The target is an SGNH/GDSL hydrolase family protein from Anaerovibrio sp.

Target sequence: GDDGELLDLQEPKRLKLEFVGDSILAGGFNDGTPHKEPYYDIEDNDMSFGPQLARMLDADYSVVAKSGEGICHNYGEAWPGYQVHTADRYPWTFYSFDMDKNHLIWNFRDNPSDAVIISIGTNDFTDKNRKPTEKEFVAAYKHLLEVVRSYNPSVPIICVEPVPTMIGPYAAKWTERAVKELKRQGDNQLYYIPLNKNKPFFEDSDYVGDGTHPTKAGSRKIALYLLDKVKAILSIK

Starting binder sequence: MRYSAKLSAEEAAEILKEVANSTNPHEAMIRVREKLKERGSSARFPSADYSHAINSEGIKFVFLYDEESDTALVSVES

The two are predicted to dock like this:
Amino acid sequence: GDDGELLDLQEPKRLKLEFVGDSILAGGFNDGTPHKEPYYDIEDNDMSFGPQLARMLDADYSVVAKSGEGICHNYGEAWPGYQVHTADRYPWTFYSFDMDKNHLIWNFRDNPSDAVIISIGTNDFTDKNRKPTEKEFVAAYKHLLEVVRSYNPSVPIICVEPVPTMIGPYAAKWTERAVKELKRQGDNQLYYIPLNKNKPFFEDSDYVGDGTHPTKAGSRKIALYLLDKVKAILSIK
Amino acid sequence: MRYSAKLSAEEAAEILKEVANSTNPHEAMIRVREKLKERGSSARFPSADYSHAINSEGIKFVFLYDEESDTALVSVES
């Protein structure tokens, strides 16, 4: 009918991607060396790997990222960790809102995403004296995925290995295990994408001099690597 | 054109909730832009967390929170 023709003339619904991460996804330092202040600005986020990937896909996006945050242990957190972590903050409208205030819950219903792309875990392995155990990290990562799924019932959740190598076989292998265990329990829309397979994904010049934070060009390398993999997961030509 | 302002965490959170509850990003942009007209230049933070950076239909909203000052940079651009 006439209503059907009007719908045919409208723009197709744009793909929308949600990115969940830490300072790497936030774009920390990518405008220069990390010894300079200020640490972040608006343009730095635009050039992190999430927004770059979204532009390559002509997609709308949102980024939820907190510098220093971990899955089960934040940068600089005392051990055992009593701070909030990614799974606690994920549903908050204002991600870093402190624990003494009412946390506004993000309106996922009116802001649905077609996929959630998660890259986190670097900060959990920064403590020189103690690392998470496999049991601790896998349990926390599964919990994060269950929380993300509860707000995103039917879409791909894509877990991407963080680029820094200090998390090497720990987070990469343990993240993959978390994904596989939840898939066995019935969630067939969970995916894992490794980066540091047989060798580091980055050369030193891809970081801003600190071995952790990508340059804008390093972020582009990540986005380009993910592009075809995300297209395949989303069944995009 | 970018409009931005450094706001209290409470003001920023209310704006972010308004953006999140809007089904029309262009109407949200107009409302947010009016709240930011008294805005100085863009700001950088020595330590910062994103609550959200949202791009919808070419309209970009940024909420960049600073825990130490309990303030946020709020920005809208098209």

All structures and binding effects described here are model predictions, not experimental findings.

## Trial 1

Carrying A43E/F63W/A72Y, the binder was predicted to attach less firmly, so the starting sequence remained the working design. Loop residue 43 stayed out of contact. The new strand aromatics, Trp63 and Tyr72, both reached target Phe94 and hydrogen-bonded to the neighboring backbone. However, binder Ala9, Ala48 and His52 lost their packing against target Phe97, Tyr40 and Trp106, respectively. The added bulk may have shifted the fit.

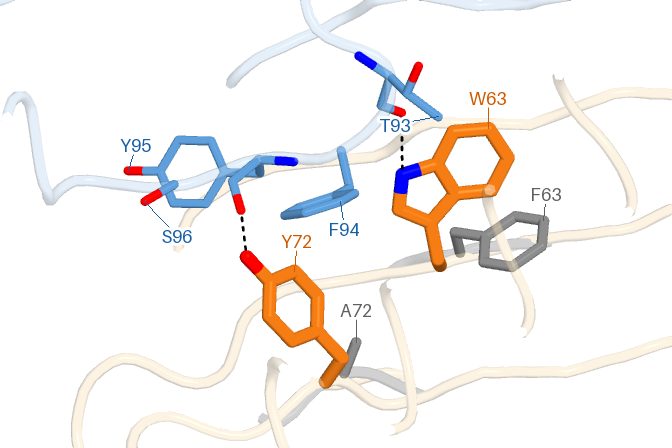
F63W/A72Y beside target Thr93, Phe94 and Tyr95, with old side chains in gray, new ones in orange and target residues in blue. Only one of the repeated predictions is pictured each time, with dashes for its possible hydrogen bonds; only those that persist from model to model count as bonds in the text.

## Trial 2

Per the model, binding after S56D/Y65F fell sharply, and no reliable complex emerged. In the binder's second strand, Ser56 had only grazed target Asp60, where a new aspartate could have been repelled. In the third strand, Tyr65 had rested against target Ser96, and phenylalanine removed its hydroxyl. Either change could have been responsible.

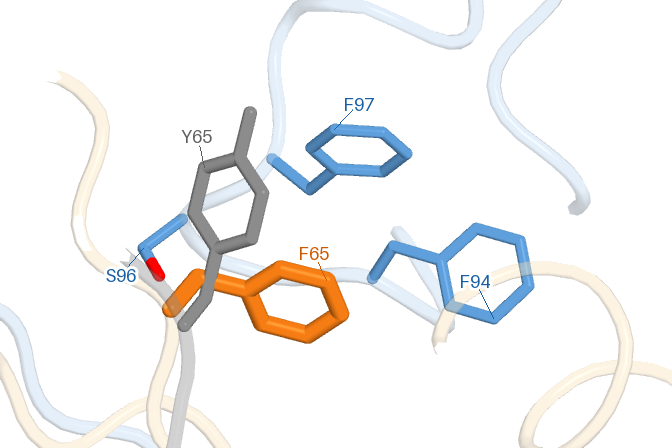
Y65F with target Phe94, Ser96 and Phe97.

## Trial 3

Once A48V/K60T was made, the predicted interaction weakened. Ala48, in the second strand, had fitted against target Tyr40, but the branched valine held no steady contact. Lys60, in the third, had formed a salt bridge with target Asp46, which the short, neutral threonine could not replace. Both losses plausibly contributed.

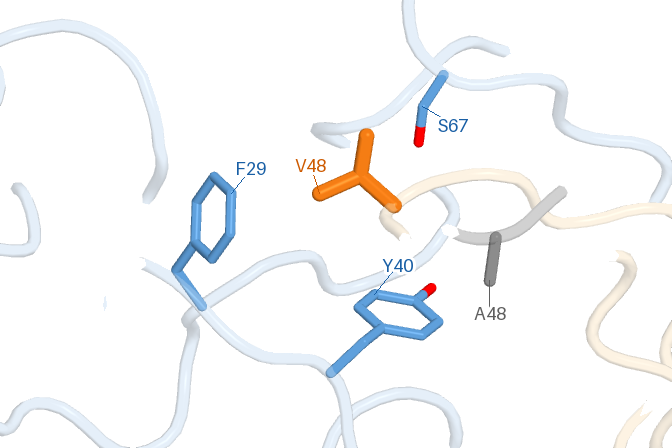
A48V with target Phe29, Tyr40 and Ser67.

## Trial 4

With S51N/I54Q, the binder was expected to attach far less firmly and could not be placed with confidence. Both positions lay in the second strand, where Ser51 had brushed target Val63 and Val64, and Ile54 had leaned on target Trp106. A polar amide was probably a poor substitute against that indole ring, although Asn51 may also have interfered.

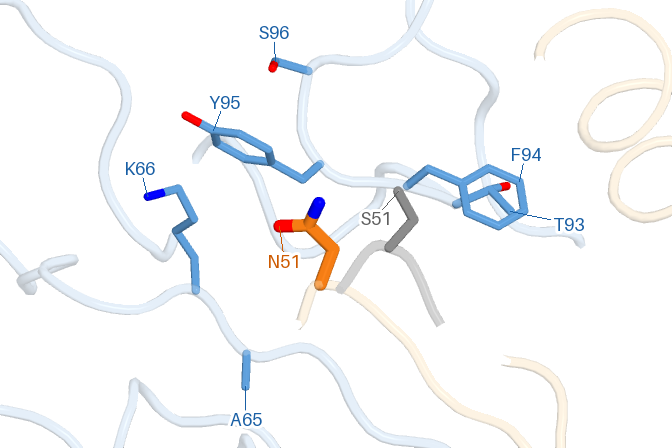
S51N with target Ala65, Lys66 and Phe94.

## Trial 5

Modelled binding after A53G/L64M dropped steeply. Gly53 kept the second strand's backbone hydrogen bond to target Val63. Met64, in the third strand, retained leucine's contacts with target Tyr40 and Asp41 and added Ile42, while binder Ala48 lost Tyr40. These small differences did not explain the drop. Glycine's flexibility may have destabilized the strand.

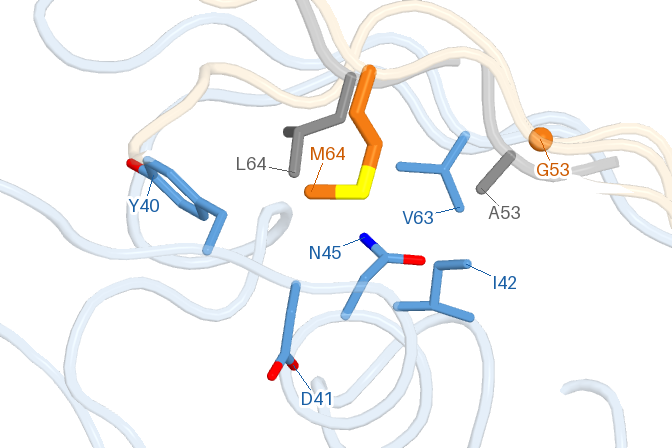
A53G/L64M with target Tyr40, Asp41, Ile42 and Val63.

## Trial 6

Once A9Q/E67L was introduced, the computed interaction was badly undermined. Gln9, in the first helix, met target Phe97 as alanine had. Loop residue Leu67 gave up glutamate's salt bridge to target Lys66 and found no replacement. Binder Leu64 and Tyr65 also lost target Asp41 and Ser96, respectively. New contacts from binder Ser56, Lys60 and Phe63 apparently did not compensate.

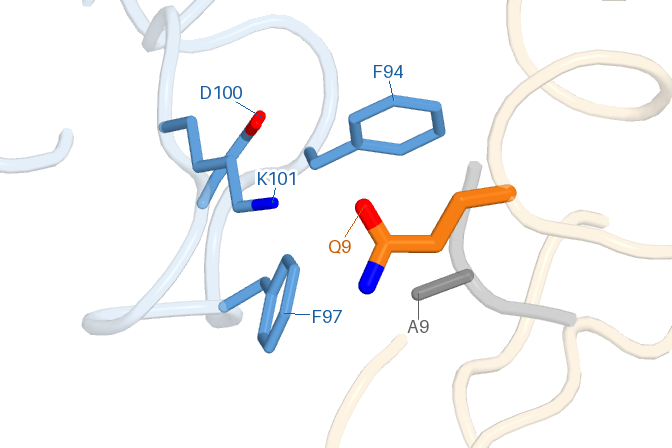
A9Q with target Phe94, Phe97, Asp100 and Lys101.

## Trial 7

Carrying R2K/A43N, the binder was predicted to attach more firmly, and this became the working design. In the first strand, Lys2 only skimmed target Glu43, whereas arginine had formed a salt bridge there and touched target Ile42. Loop residue Asn43 gained a backbone hydrogen bond to that same Ile42.

Binder Arg44, Tyr50 and Phe63 picked up target Glu37, Arg89 and Phe94, respectively, although some packing against target Phe97 and Tyr40 was lost. Asparagine tolerates unusual backbone angles and may have helped the loop settle against the target.

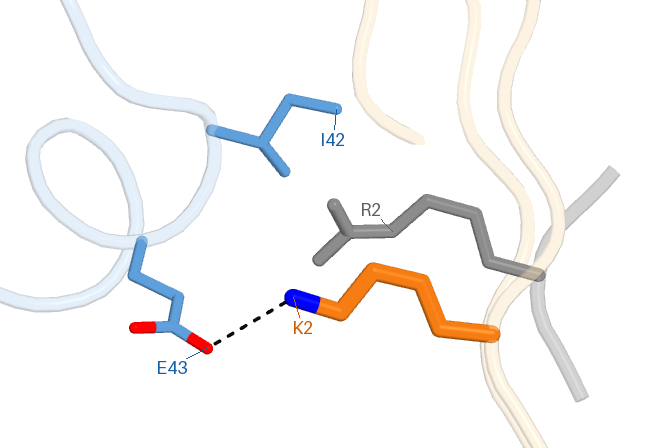
R2K with target Ile42 and Glu43.

## Trial 8

Per the model, binding after A13L/E67D moved far downward. Leu13, in the first helix, kept alanine's contact with target Phe94 and reached Met99. The shorter Asp67 retained the loop's negative charge but lost the salt bridge to target Lys66. Binder Arg44 lost its bridge to target Glu37, and binder Ala48 its backbone hydrogen bond to target Ser67. The larger helix residue may have nudged the binder out of position.

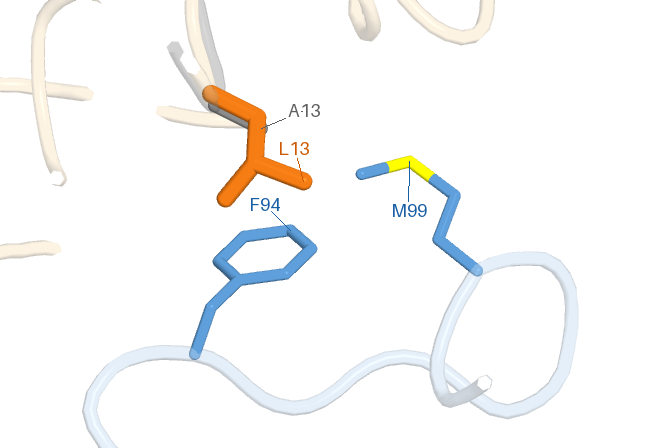
A13L with target Phe94 and Met99.

## Trial 9

Once T23S/H52R/N55Q was made, the predicted interaction strengthened, and all three changes entered the working design. Loop residue Ser23 touched target Asp110 as threonine had. In the second strand, Arg52 preserved histidine's contacts with target Val64, Trp106 and the Thr93 backbone, and added a hydrogen bond to the Trp92 backbone. Gln55 kept its hold on target Tyr61 and also bonded to the backbone of target Ala59.

The longer side chains seemed to reach backbone groups that their predecessors had missed, though neither was tested alone. Binder Arg44 lost its salt bridge to target Glu37.

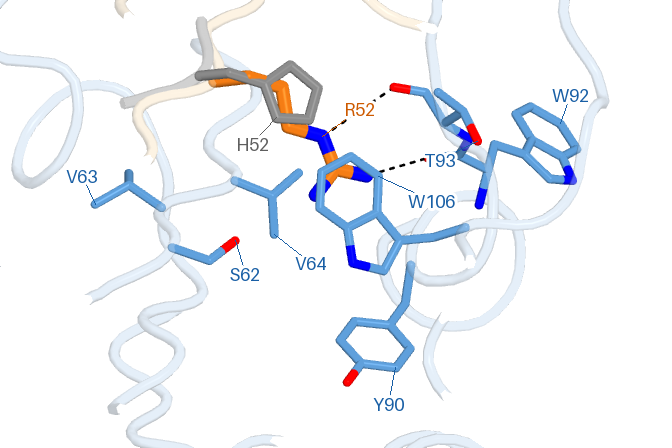
H52R with target Val64, Trp92, Thr93 and Trp106.

## Trial 10

With P25L/S51T/K60R, the binder was expected to attach about as firmly as the working design, which was retained. Leu25, in the second helix, kept proline's contact with target Asn111, hydrogen-bonded to it through the backbone and reached target Trp106. Thr51 preserved the backbone pairing with target Ala65, and Arg60 the salt bridge to target Asp46. The loss of binder Asn21's hydrogen bond to target Asn107 may have offset the gains.

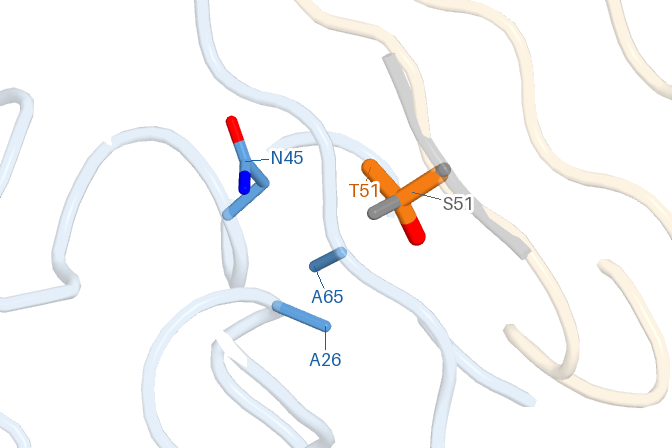
S51T with target Ala26, Asn45 and Ala65.

## Trial 11

Modelled binding after N21Q/P25L declined. At the end of the first helix, Asn21 had made a backbone hydrogen bond to target Asn107, but Gln21 only grazed that residue and target Leu104. Leu25 simply kept proline's contact with target Asn111. Binder Ala20 gained a bond to target Asn107, yet binder Tyr50 and Arg52 both lost theirs to the target Thr93 backbone, suggesting a disturbance that spread to the strand.

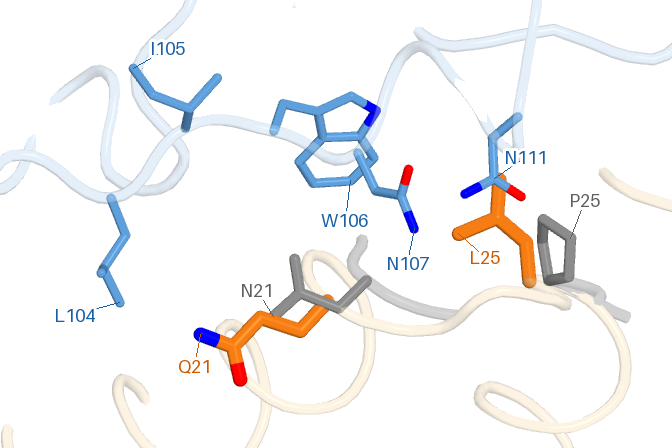
N21Q/P25L with target Leu104, Trp106, Asn107 and Asn111.

## Trial 12

Once L16F/R52K was introduced, the predicted interaction was severely undermined, leaving no dependable binding arrangement. Leu16, in the first helix, had nestled against target Thr93 and Phe94, where a rigid ring may not have fitted. Lysine kept the charge at strand position 52 but lacked the flat, branched guanidinium suited to bonding with the backbone of target Trp92 and Thr93. The two effects could not be separated.

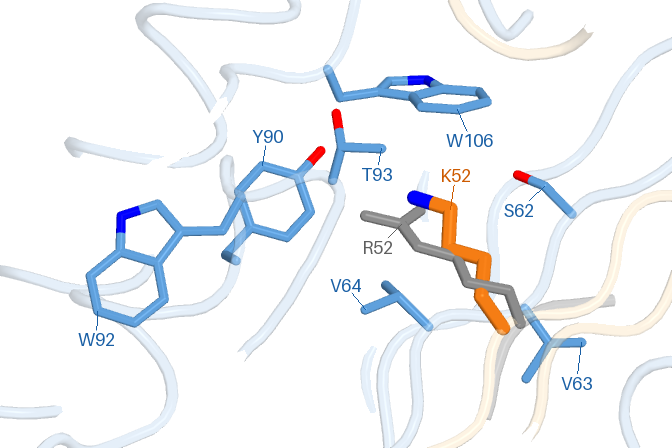
R52K with target Val64, Trp92, Thr93 and Trp106.

## Trial 13

Carrying P25L/Q55M, the binder was predicted to attach less firmly. Leu25 added target Trp106 to its Asn111 contact, while binder Asn21 again lost its bond to target Asn107. Met55 maintained the strand's pairing and packing with target Tyr61 but, lacking an amide, could not bond to the target Ala59 backbone. Since Leu25 had been tolerated in trial 10, the missing amide was the likelier cause.

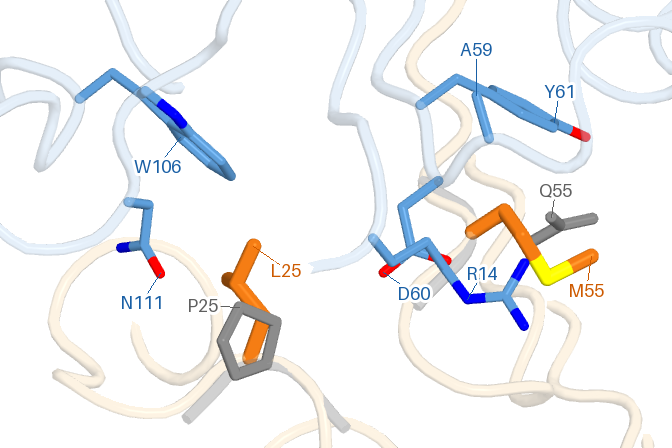
P25L/Q55M with target Ala59, Tyr61, Trp106 and Asn111.

## Trial 14

Per the model, binding after N43F/R52E/A53G fell drastically, and the binder's position became uncertain. Phe43 replaced the loop asparagine whose backbone had bonded to target Ile42. Glu52 could not donate arginine's hydrogen bonds to the target Trp92 and Thr93 backbone. Gly53 removed the methyl group that by then lay against target Val63. Each was a plausible liability.

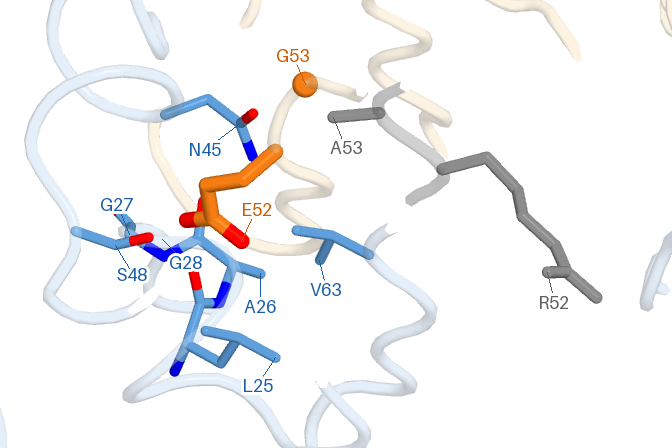
R52E/A53G, with the variant laid onto the earlier design's pose, near target Ala26, Asn45 and Val63.

## Trial 15

Once K2E/E10D/N43S was made, the computed interaction weakened greatly. Glu2 left lysine's marginal contacts with target Ile42 and Glu43, perhaps repelled by the latter, and only brushed target Tyr40. Helix position 10 had no steady contact before or after. Ser43 lost the loop's backbone bond to target Ile42. Binder Asn21, Ser22 and Tyr50 also lost contacts, suggesting a broader shift.

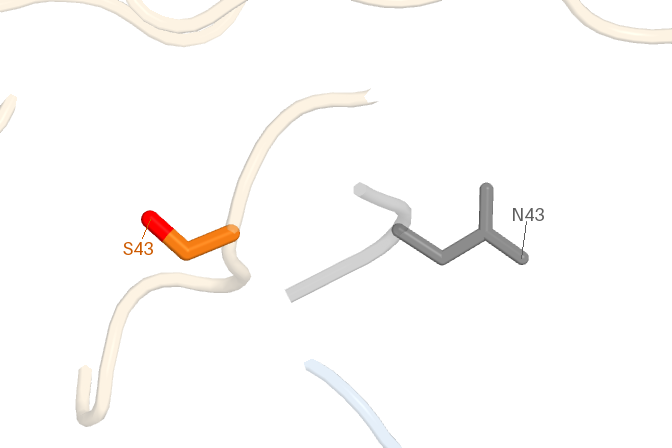
N43S, with the old binder laid onto the new pose and no target residue close enough to draw.

## Trial 16

With F45L/S51V, the binder was expected to attach with roughly equal firmness, and the working design stood. Loop residue Leu45 kept the backbone bond to target Tyr40, so that bond did not require an aromatic side chain. Val51 stayed paired with target Ala65 and added packing against target Ala26 and Asn45. Around target Ile42, binder Lys2 gained contact while binder Asn43 and Leu73 lost it, perhaps cancelling any benefit.

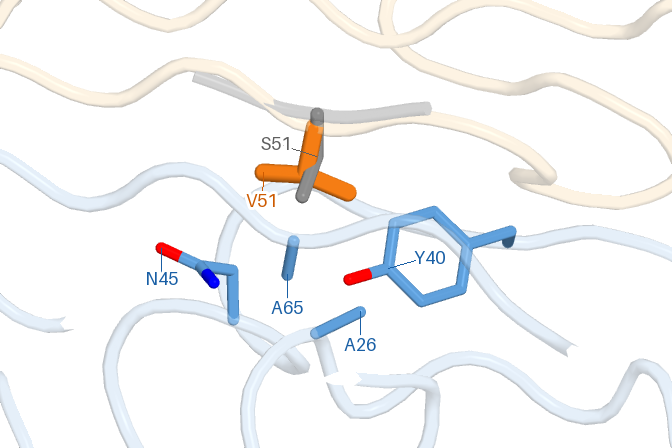
S51V with target Ala26, Tyr40, Asn45 and Ala65.

## Trial 17

Modelled binding after F45I/S51T moved upward, and both changes joined the working design. Ile45 and Thr51 kept their backbone bonds to target Tyr40 and Ala65, respectively, while binder Glu67 lost its salt bridge to target Lys66. The contacts did not explain the gain. Both new residues were beta-branched, which may have steadied an extended backbone, although Thr51 had brought no net benefit alongside the other changes of trial 10.

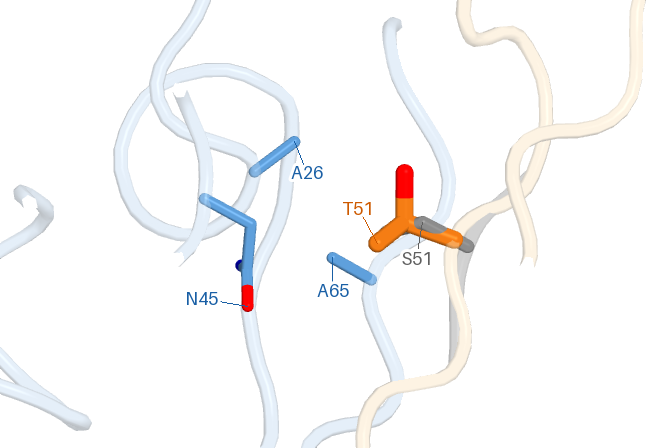
S51T with target Ala26, Asn45 and Ala65.

## Trial 18

Once R52H/K60N/L64E was introduced, the predicted interaction was heavily undermined. His52 still lay against target Val64 and Trp106 but lost the bond to the Trp92 backbone. In the third strand, Asn60 gave up the salt bridge to target Asp46, and the charged Glu64 lost leucine's nonpolar contact with target Ile42. Binder Arg44, Ile45 and Ala48 also lost their hold on target Tyr39 and Tyr40. Several anchors had gone together, so no single change could be blamed.

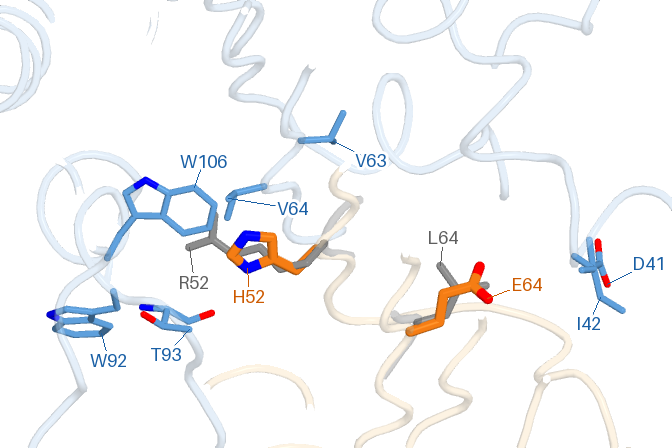
R52H/L64E with target Ile42, Val64, Trp92 and Trp106.

## The final design

The best design came from trial 17 and carried R2K/T23S/A43N/F45I/S51T/H52R/N55Q. It was predicted to bind far better than the starting sequence, with a confidently modelled interface.

Final binder sequence: MKYSAKLSAEEAAEILKEVANSSNPHEAMIRVREKLKERGSSNRIPSADYTRAIQSEGIKFVFLYDEESDTALVSVES

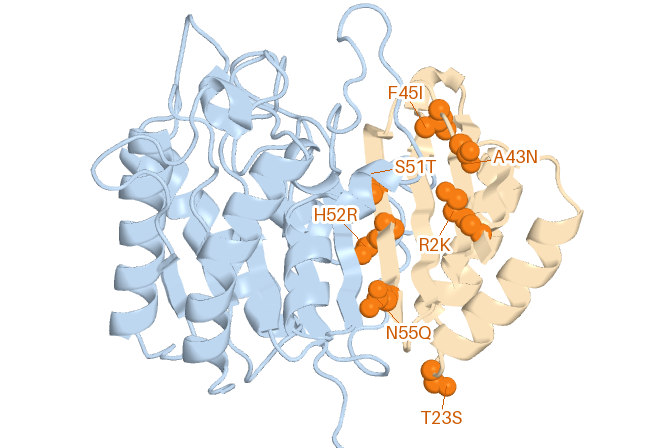
The whole final complex, with the target in pale blue, the binder in pale orange and side chains that differ from the start as orange spheres.

## What this target wants

The predictions favored a binder strand, residues 48 to 55, paired by backbone hydrogen bonds along target Ser67, Ala65, Val63 and Tyr61. The preferred side chains were alanine at 48 and 53, threonine at 51 and a nonpolar Ile54 against target Trp106. Arg52 and Gln55 supplied long hydrogen-bond donors that reached the target backbone. Binder Tyr50, never varied, spanned target Val64, Lys66, Arg89, Phe94 and Tyr95.

On one flank, the favored design laid compact nonpolar residues, Ala9, Ala13, Leu16 and Ala20, against target Phe97, Phe94 and Trp106, with binder Phe63 and Tyr65 also meeting Phe97. On the other, binder Asn43 and Ile45 bonded to the backbone of target Ile42 and Tyr40, while binder Val62, Leu64 and Leu73 covered Ile42. Positive residues at binder positions 2 and 60 complemented target Glu43 and Asp46. The salt bridge from binder Glu67 appeared dispensable, although both variants replacing that residue fared much worse.

The predictions disfavored designs with glycine at 53, polar replacements at 54 or 64, extra bulk at 9, 13 or 16, neutral residues at 60, or acids introduced at 2, 52 or 56. Every trial combined changes, so these preferences remained inferences. New side-chain contacts often came with no predicted gain when existing hydrogen bonds or packing were lost elsewhere.